# Design review: a minibinder against an Anaerococcus bacteriocin immunity protein

The starting design is a 63-residue minibinder that lays its second and third helices against a largely helical face of a bacteriocin immunity protein from Anaerococcus. Every structure described here, and every gain or loss in binding, is a computational estimate and not a measurement.

Target sequence, possibly one domain of the protein: MEKLNEENLDRIIDELLKDDEISTEEKKILFRYKKNYDKSFMNRVHYLKEDLSILNLEKGIAKGLNPNVFNLYRELIRQHPKTGPASIFNGLIK

Starting design: PSIEEMILKMAKGVSPRIRKHVLKILEEHKEEGKPLSQEALISLASQVAFILSKEEIIEVLSQ

Here is the predicted structure of the unmutated complex.
């Protein structure tokens, strides 16, 4: 599995933004990640996971996320677990 | 415990912003005078659980 470090995540998001398959809402979230370049990588991942979680909740039963966006979202959660205060501290200490 | 109760317990483990949206979804359906369907509750529970790690799920459900 490709590691979702800052360099790889930027590249993956650039590729997703070129893809016709993603929705306007998904594009907006991905663009927000790229515009947050002034924040730390871990904060940017935290906000990206939050935005995708909320969009996934909003889509509910009806649609779900685009499969490629969902795969990124699943990998973000797997590789960067826990967005709570304790998890953030542990990630920053590393 | 009910599915709604499980959702509320798991929501304690997510960020405040995500928790607010979960609570809003639950409250909006109650205001319509109609409880969430079983299918809708299971879907919401699954989405909230997906955000949490296995360790977090065990912790919040053991309270």

At the start of binder helix 2, Arg17 forms salt bridges with target Glu50 and Asp51, while nearby Ser15 hydrogen-bonds to the same glutamate. Binder Ile18, His21, Val22 and Ile25 cover target Ile54 and Leu57 between them. From helix 3, Gln47 meets target Asn56 and Leu57, Ile51 rests on target Ser53, and Phe50 lies against target Phe70, Tyr73, Arg74 and Ile77. In helix 4, Glu56 pairs with target Lys82.

Each variant is made from, and compared with, the best design so far, called the incumbent. Residues belong to the binder unless marked as the target's.

1. R17M removes the arginine that pairs with target Glu50 and Asp51, and Q47L replaces the glutamine that hydrogen-bonds to the backbone of target Asn56. The variant is predicted to bind more weakly than the starting design. It cannot be placed reliably, but neither hydrophobic side chain can make the original polar bonds, which is a plausible cost.

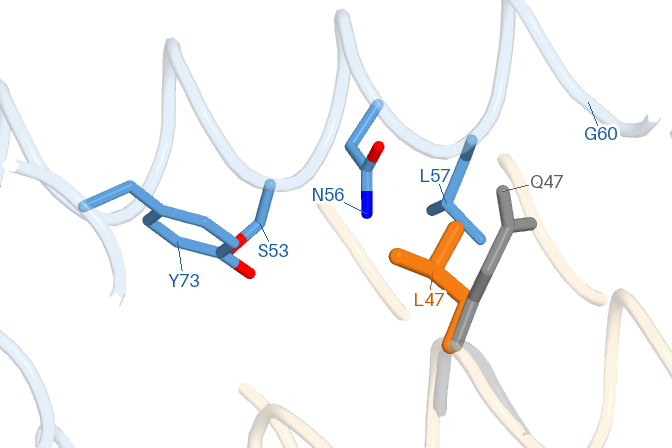
Q47L on the earlier pose, with the old side chain gray, the new one orange, and target Ser53, Asn56, Leu57, Gly60 and Tyr73 blue. Throughout, dashed lines are the polar contacts of just the one model drawn; the text counts only contacts that most of the models share.

2. H21Y, F50W and I51L alter the histidine on target Ile54, the phenylalanine in the patch around target Tyr73, and the isoleucine on target Ser53. Predicted binding is reduced, and no dependable pose emerges. The larger rings may crowd the interface, although the reshaped side chain at 51 could also be responsible.

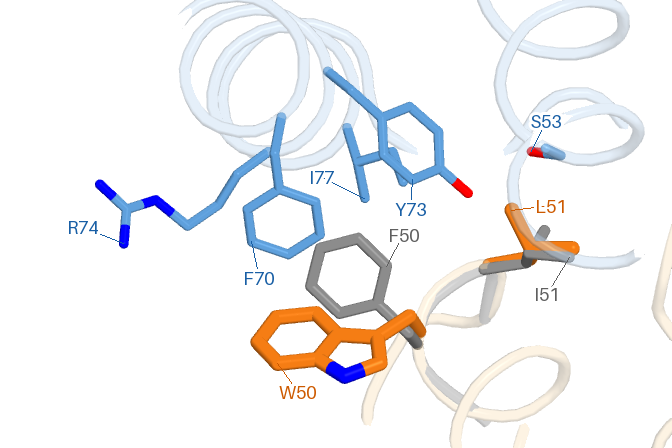
F50W and I51L on the earlier pose, with target Ser53, Phe70, Tyr73, Arg74 and Ile77.

3. S43K and L44F change neighbors in helix 3, where Ser43 only grazes target Ile61 and Leu44 makes slight contact with target Leu57. The variant is predicted to bind more tightly and becomes the incumbent. Lys43 lies against target Gly60 and hydrogen-bonds to its backbone, Phe44 covers target Leu57 and Ile61, and Gln47 also gains contact with target Gly60. The likely benefit is that two marginal positions now grip the end of the target helix, though their shares cannot be separated.

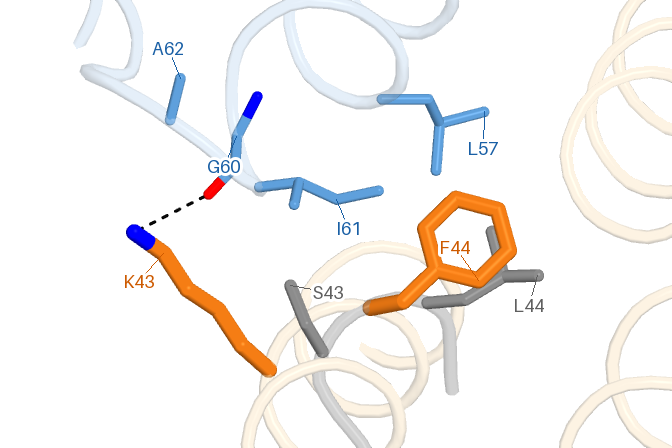
S43K and L44F beside target Leu57, Gly60, Ile61 and Ala62.

4. I51N makes the residue on target Ser53 polar, and V60P replaces a helix 4 valine that has no lasting target contact. This variant scores far below the incumbent, and its placement is uncertain. Asparagine gives up hydrophobic surface and proline tends to disrupt helices, so either could account for the drop.

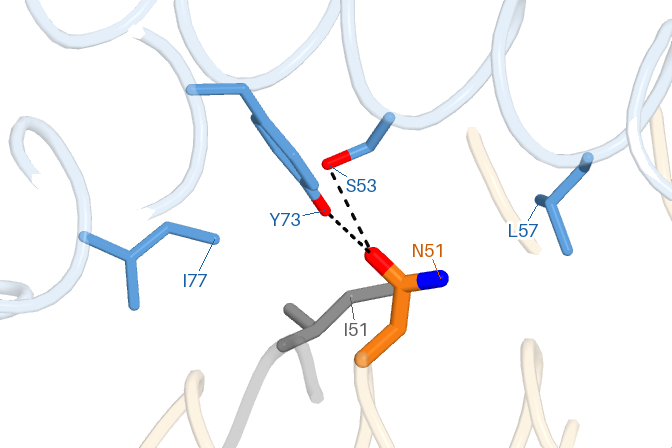
I51N with target Ser53, Leu57, Tyr73 and Ile77.

5. H21E puts an acid where histidine rests on target Ile54, while K43A removes the lysine bonded to target Gly60. The pair is expected to hurt badly. There is no trustworthy pose to inspect, but alanine cannot keep the lysine's hydrogen bond, and Glu21 may be repelled by nearby target Glu58.

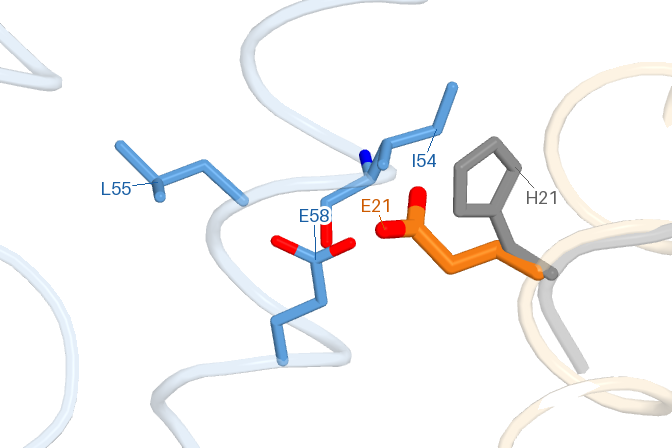
H21E on the earlier pose, with target Ile54, Leu55 and Glu58.

6. K24R in helix 2 and K54P in helix 4 replace two lysines, neither in steady contact with the target. Predicted binding is improved, and both substitutions carry forward. Arg24 just reaches target Glu58, Pro54 makes no lasting contact, and Ile18 loses its contact with target Ser53. Arginine may offer a better charge match, and proline may suit the beginning of helix 4, but the contacts alone do not explain the gain.

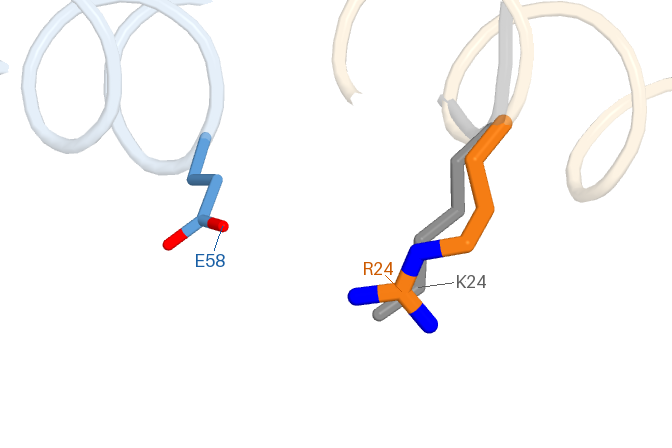
K24R near target Glu58, with the old binder laid onto the new pose.

7. S53A changes a loop serine with no regular target partner, and E56Q neutralizes the glutamate paired with target Lys82. The variant scores below the incumbent. Neither new residue holds a contact, and the Gly13 backbone also loses a hydrogen bond to target Lys82. Losing the salt bridge is a reasonable explanation, although an effect on the loop remains possible.

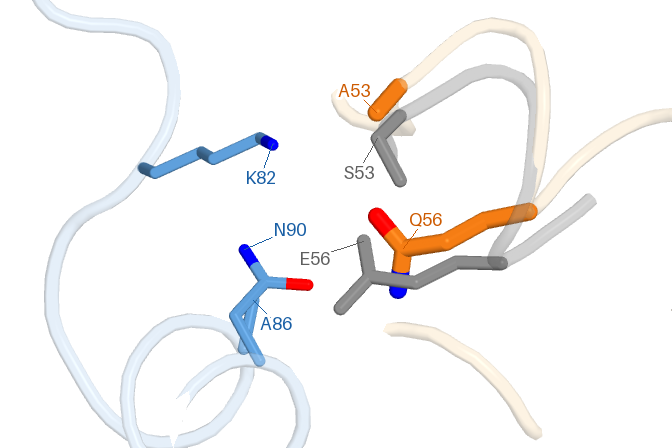
E56Q and S53A with target Lys82, Ala86 and Asn90.

8. H21A and Q47N shorten two interface residues. At this stage His21 touches target Ile54 and hydrogen-bonds to target Glu58, while Gln47 rests on target Gly60. The variant is predicted to bind much more tightly and takes over as the incumbent. Ala21 still meets target Ile54, and Asn47 only brushes target Asn56, Leu57, Gly60 and Ile61. No new bond accounts for so large a gain. Smaller side chains may let the helices settle more comfortably, but neither substitution is tested alone.

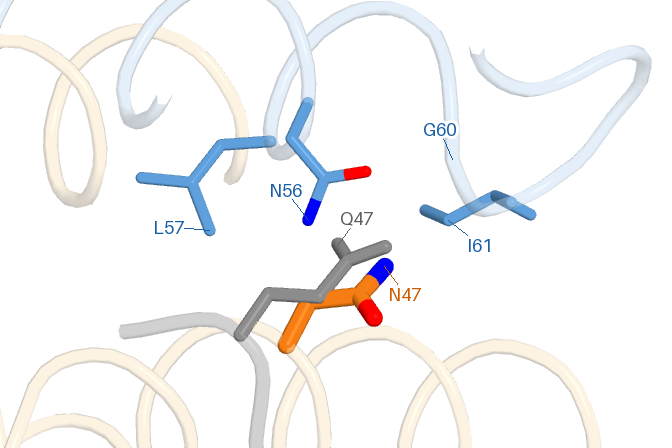
Q47N beside target Asn56, Leu57, Gly60 and Ile61.

9. A40I, F44Y and F50E all fall in helix 3. Ala40 skims target Ile61, Phe44 covers target Leu57 and Ile61, and Phe50 lies on target Tyr73, Arg74 and Ile77. Predicted binding is sharply reduced, with no reliable pose. Putting a charge in place of a packed aromatic ring is a likely cost, even with target Arg74 nearby, and the added bulk at 40 and hydroxyl at 44 may contribute.

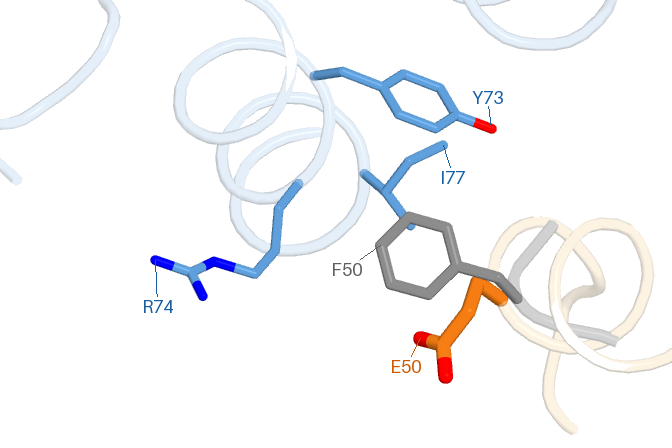
F50E on the earlier pose, with target Tyr73, Arg74 and Ile77.

10. S15D replaces the serine hydrogen-bonded to target Glu50, and F50Y adds a hydroxyl to the ring on target Tyr73, Arg74 and Ile77. The variant is predicted to bind far more weakly and cannot be positioned with confidence. Aspartate would set one acid against another where there was a hydrogen-bond donor. The tyrosine hydroxyl may also be hard to accommodate.

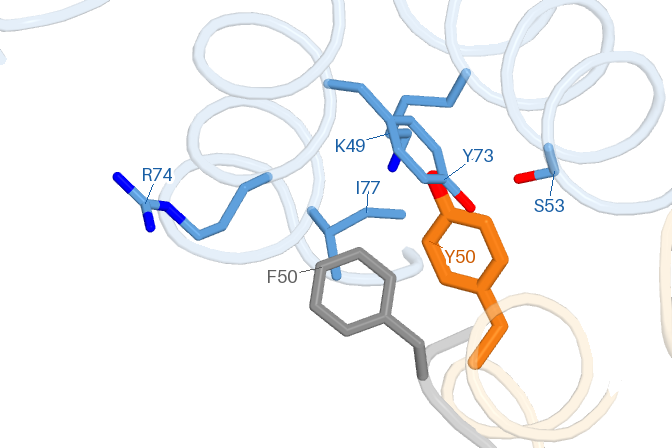
F50Y on the earlier pose, with target Lys49, Ser53, Tyr73, Arg74 and Ile77.

11. R17Y replaces the arginine that bridges target Glu50 and Asp51 and touches target Ile54, and V22I enlarges a valine in slight contact with target Leu57. Together they are expected to hurt. Ile22 now sits properly against target Leu57, but Tyr17 only grazes target Glu50 and Ile54. The lost salt bridges appear to outweigh both the extra packing and any relief from removing a positive charge near target Arg32.

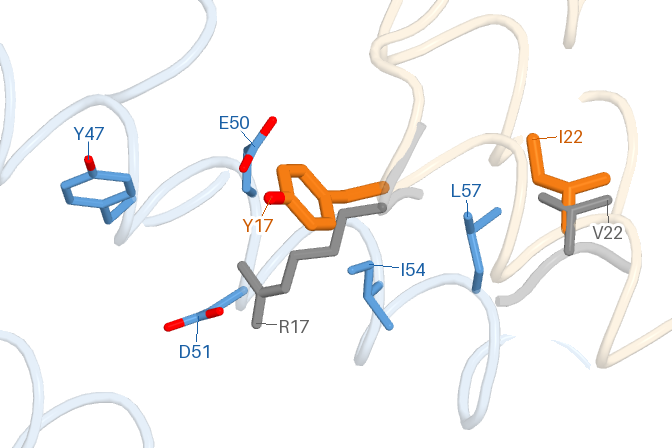
R17Y and V22I with target Tyr47, Glu50, Asp51, Ile54 and Leu57.

12. G13A, E31K and V60A fall in helices 1, 2 and 4. Of the old residues, only Gly13 has a steady contact, a backbone hydrogen bond to target Lys82. The variant scores above the incumbent and replaces it. None of the new residues engages the target consistently, so the contacts leave the gain unexplained. Alanine favors helices more than glycine or valine does, which may steady the fold.

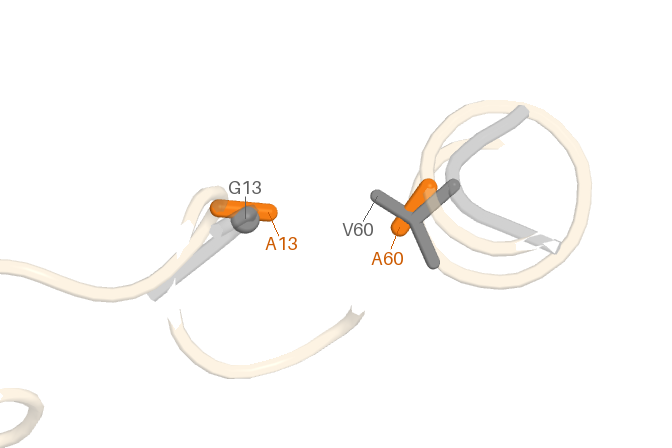
G13A and V60A, with no target residue close enough to be drawn.

13. A40G removes the methyl group that skims target Ile61, and F44W enlarges the ring on target Leu57 and Ile61. Predicted binding is greatly reduced. Trp44 keeps both contacts and adds a hydrogen bond to the backbone of target Leu57, while Gly40 has no steady partner. Farther away, Ile18 loses target Glu50 and Ile51 loses target Ser53. The larger ring may lever the binder out of position, or glycine may loosen helix 3. A new local bond can accompany a poorer overall fit.

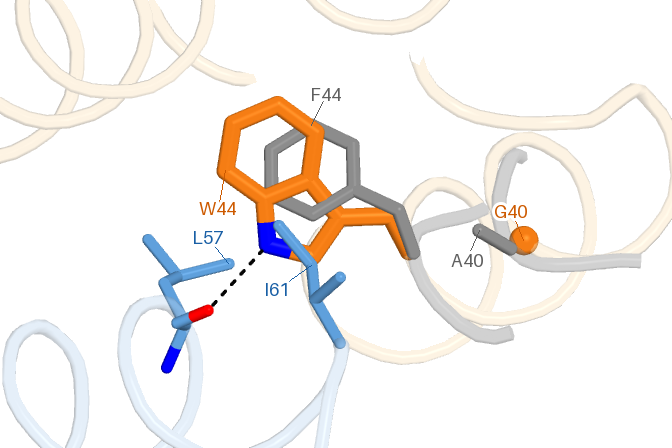
F44W and A40G beside target Leu57 and Ile61.

14. A40E and I51P replace the alanine near target Ile61 and the isoleucine on target Ser53. The variant is predicted to bind more weakly, and its pose shifts. Glu40 holds no contact, Pro51 just reaches target Ile77, and Leu36 leaves target Ile61. Met6 and Leu52 pick up target Leu92 and Phe89, respectively. Proline may distort helix 3, giving an arrangement whose new contacts do not repay the old.

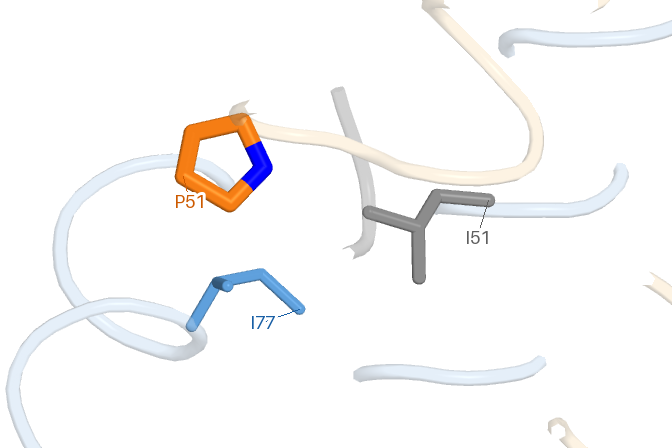
I51P near target Ile77, with the old binder laid onto the new pose.

15. R24Y replaces an arginine that by now forms a salt bridge with target Glu58, and A40S adds a hydroxyl to the alanine beside target Ile61. This combination scores below the incumbent. Tyr24 finds no steady partner, Ser40 keeps only a light contact, and the Ala13 backbone gains a hydrogen bond to target Lys82. The missing salt bridge is the most visible cost, though serine may also weaken the helix.

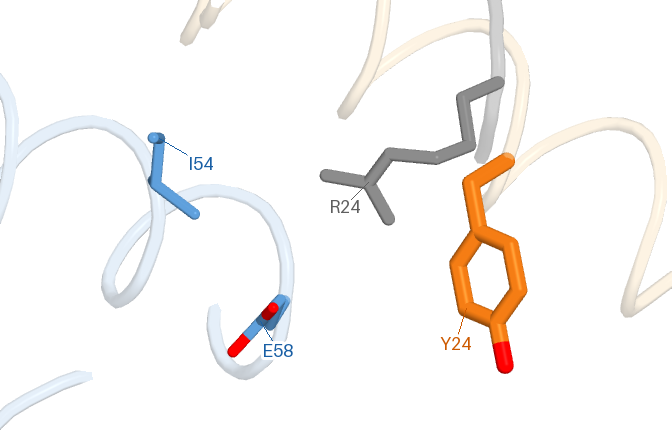
R24Y with target Ile54 and Glu58.

16. S15H changes the serine bonded to target Glu50, and F44R replaces the ring covering target Leu57 and Ile61. The substitutions are expected to hurt severely, and the resulting pose is unreliable. A charged arginine is probably a poor cover for two aliphatic side chains, and histidine may be too large to reproduce the serine's bond.

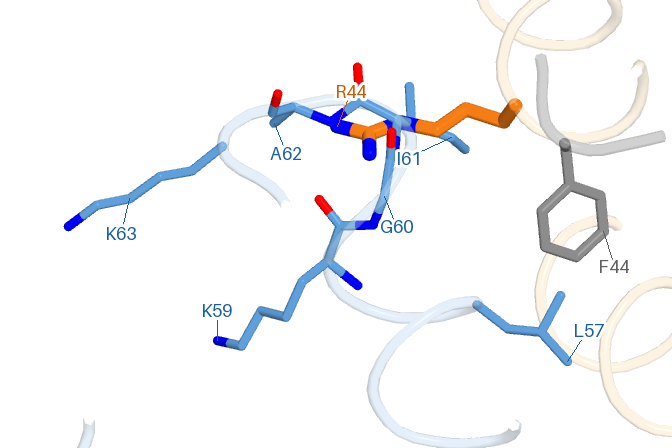
F44R on the earlier pose, with target Leu57, Lys59, Gly60, Ile61, Ala62 and Lys63.

17. R17E reverses the charge facing target Glu50 and Asp51, V22E replaces the valine at the edge of target Leu57, and F50M removes the ring on target Tyr73, Arg74 and Ile77. The variant scores far below the incumbent and has no dependable placement. Repulsion between acids, a charge beside leucine and the loss of aromatic packing are all plausible causes.

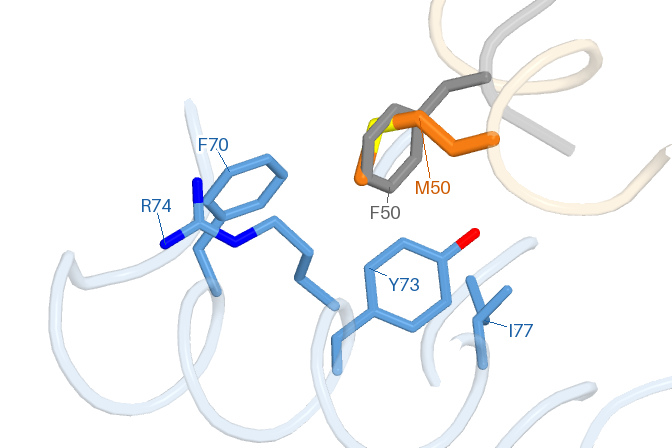
F50M with target Phe70, Tyr73, Arg74 and Ile77.

The best design overall is variant 12, which is predicted to bind much more tightly than the start and has a confidently modelled interface. It carries G13A, H21A, K24R, E31K, S43K, L44F, Q47N, K54P and V60A.

Final design: PSIEEMILKMAKAVSPRIRKAVLRILEEHKKEGKPLSQEALIKFASNVAFILSPEEIIEALSQ

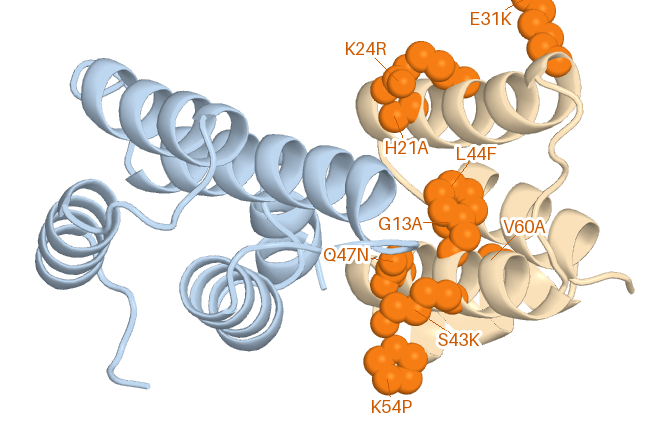
The final complex, with the target pale blue, the binder pale orange, and side chains that differ from the start as orange spheres.

The predictions favor a binder that covers the hydrophobic strip of target Ile54, Leu57 and Ile61, here with Ile18, Ala21, Ile25, Leu36 and Phe44. Alongside it, they favor Phe50 against target Tyr73, Arg74 and Ile77, and Ile51 against target Ser53. The preferred polar partners are a small donor at 15 for target Glu50, arginine at 17 for target Glu50 and Asp51, arginine at 24 for target Glu58, and lysine at 43 beside target Gly60. Compact residues fare best at 21, 40 and 47, namely alanine, alanine and asparagine.

The predictions disfavor acids facing the target's acidic residues, charges on its hydrophobic patches, lost salt bridges, and proline at 51 or 60, although proline at 54 is accepted. Every variant that replaces Phe44 or Phe50 scores lower, even when the replacement is another aromatic. Because the substitutions always come in groups, each preference at a single position remains an inference.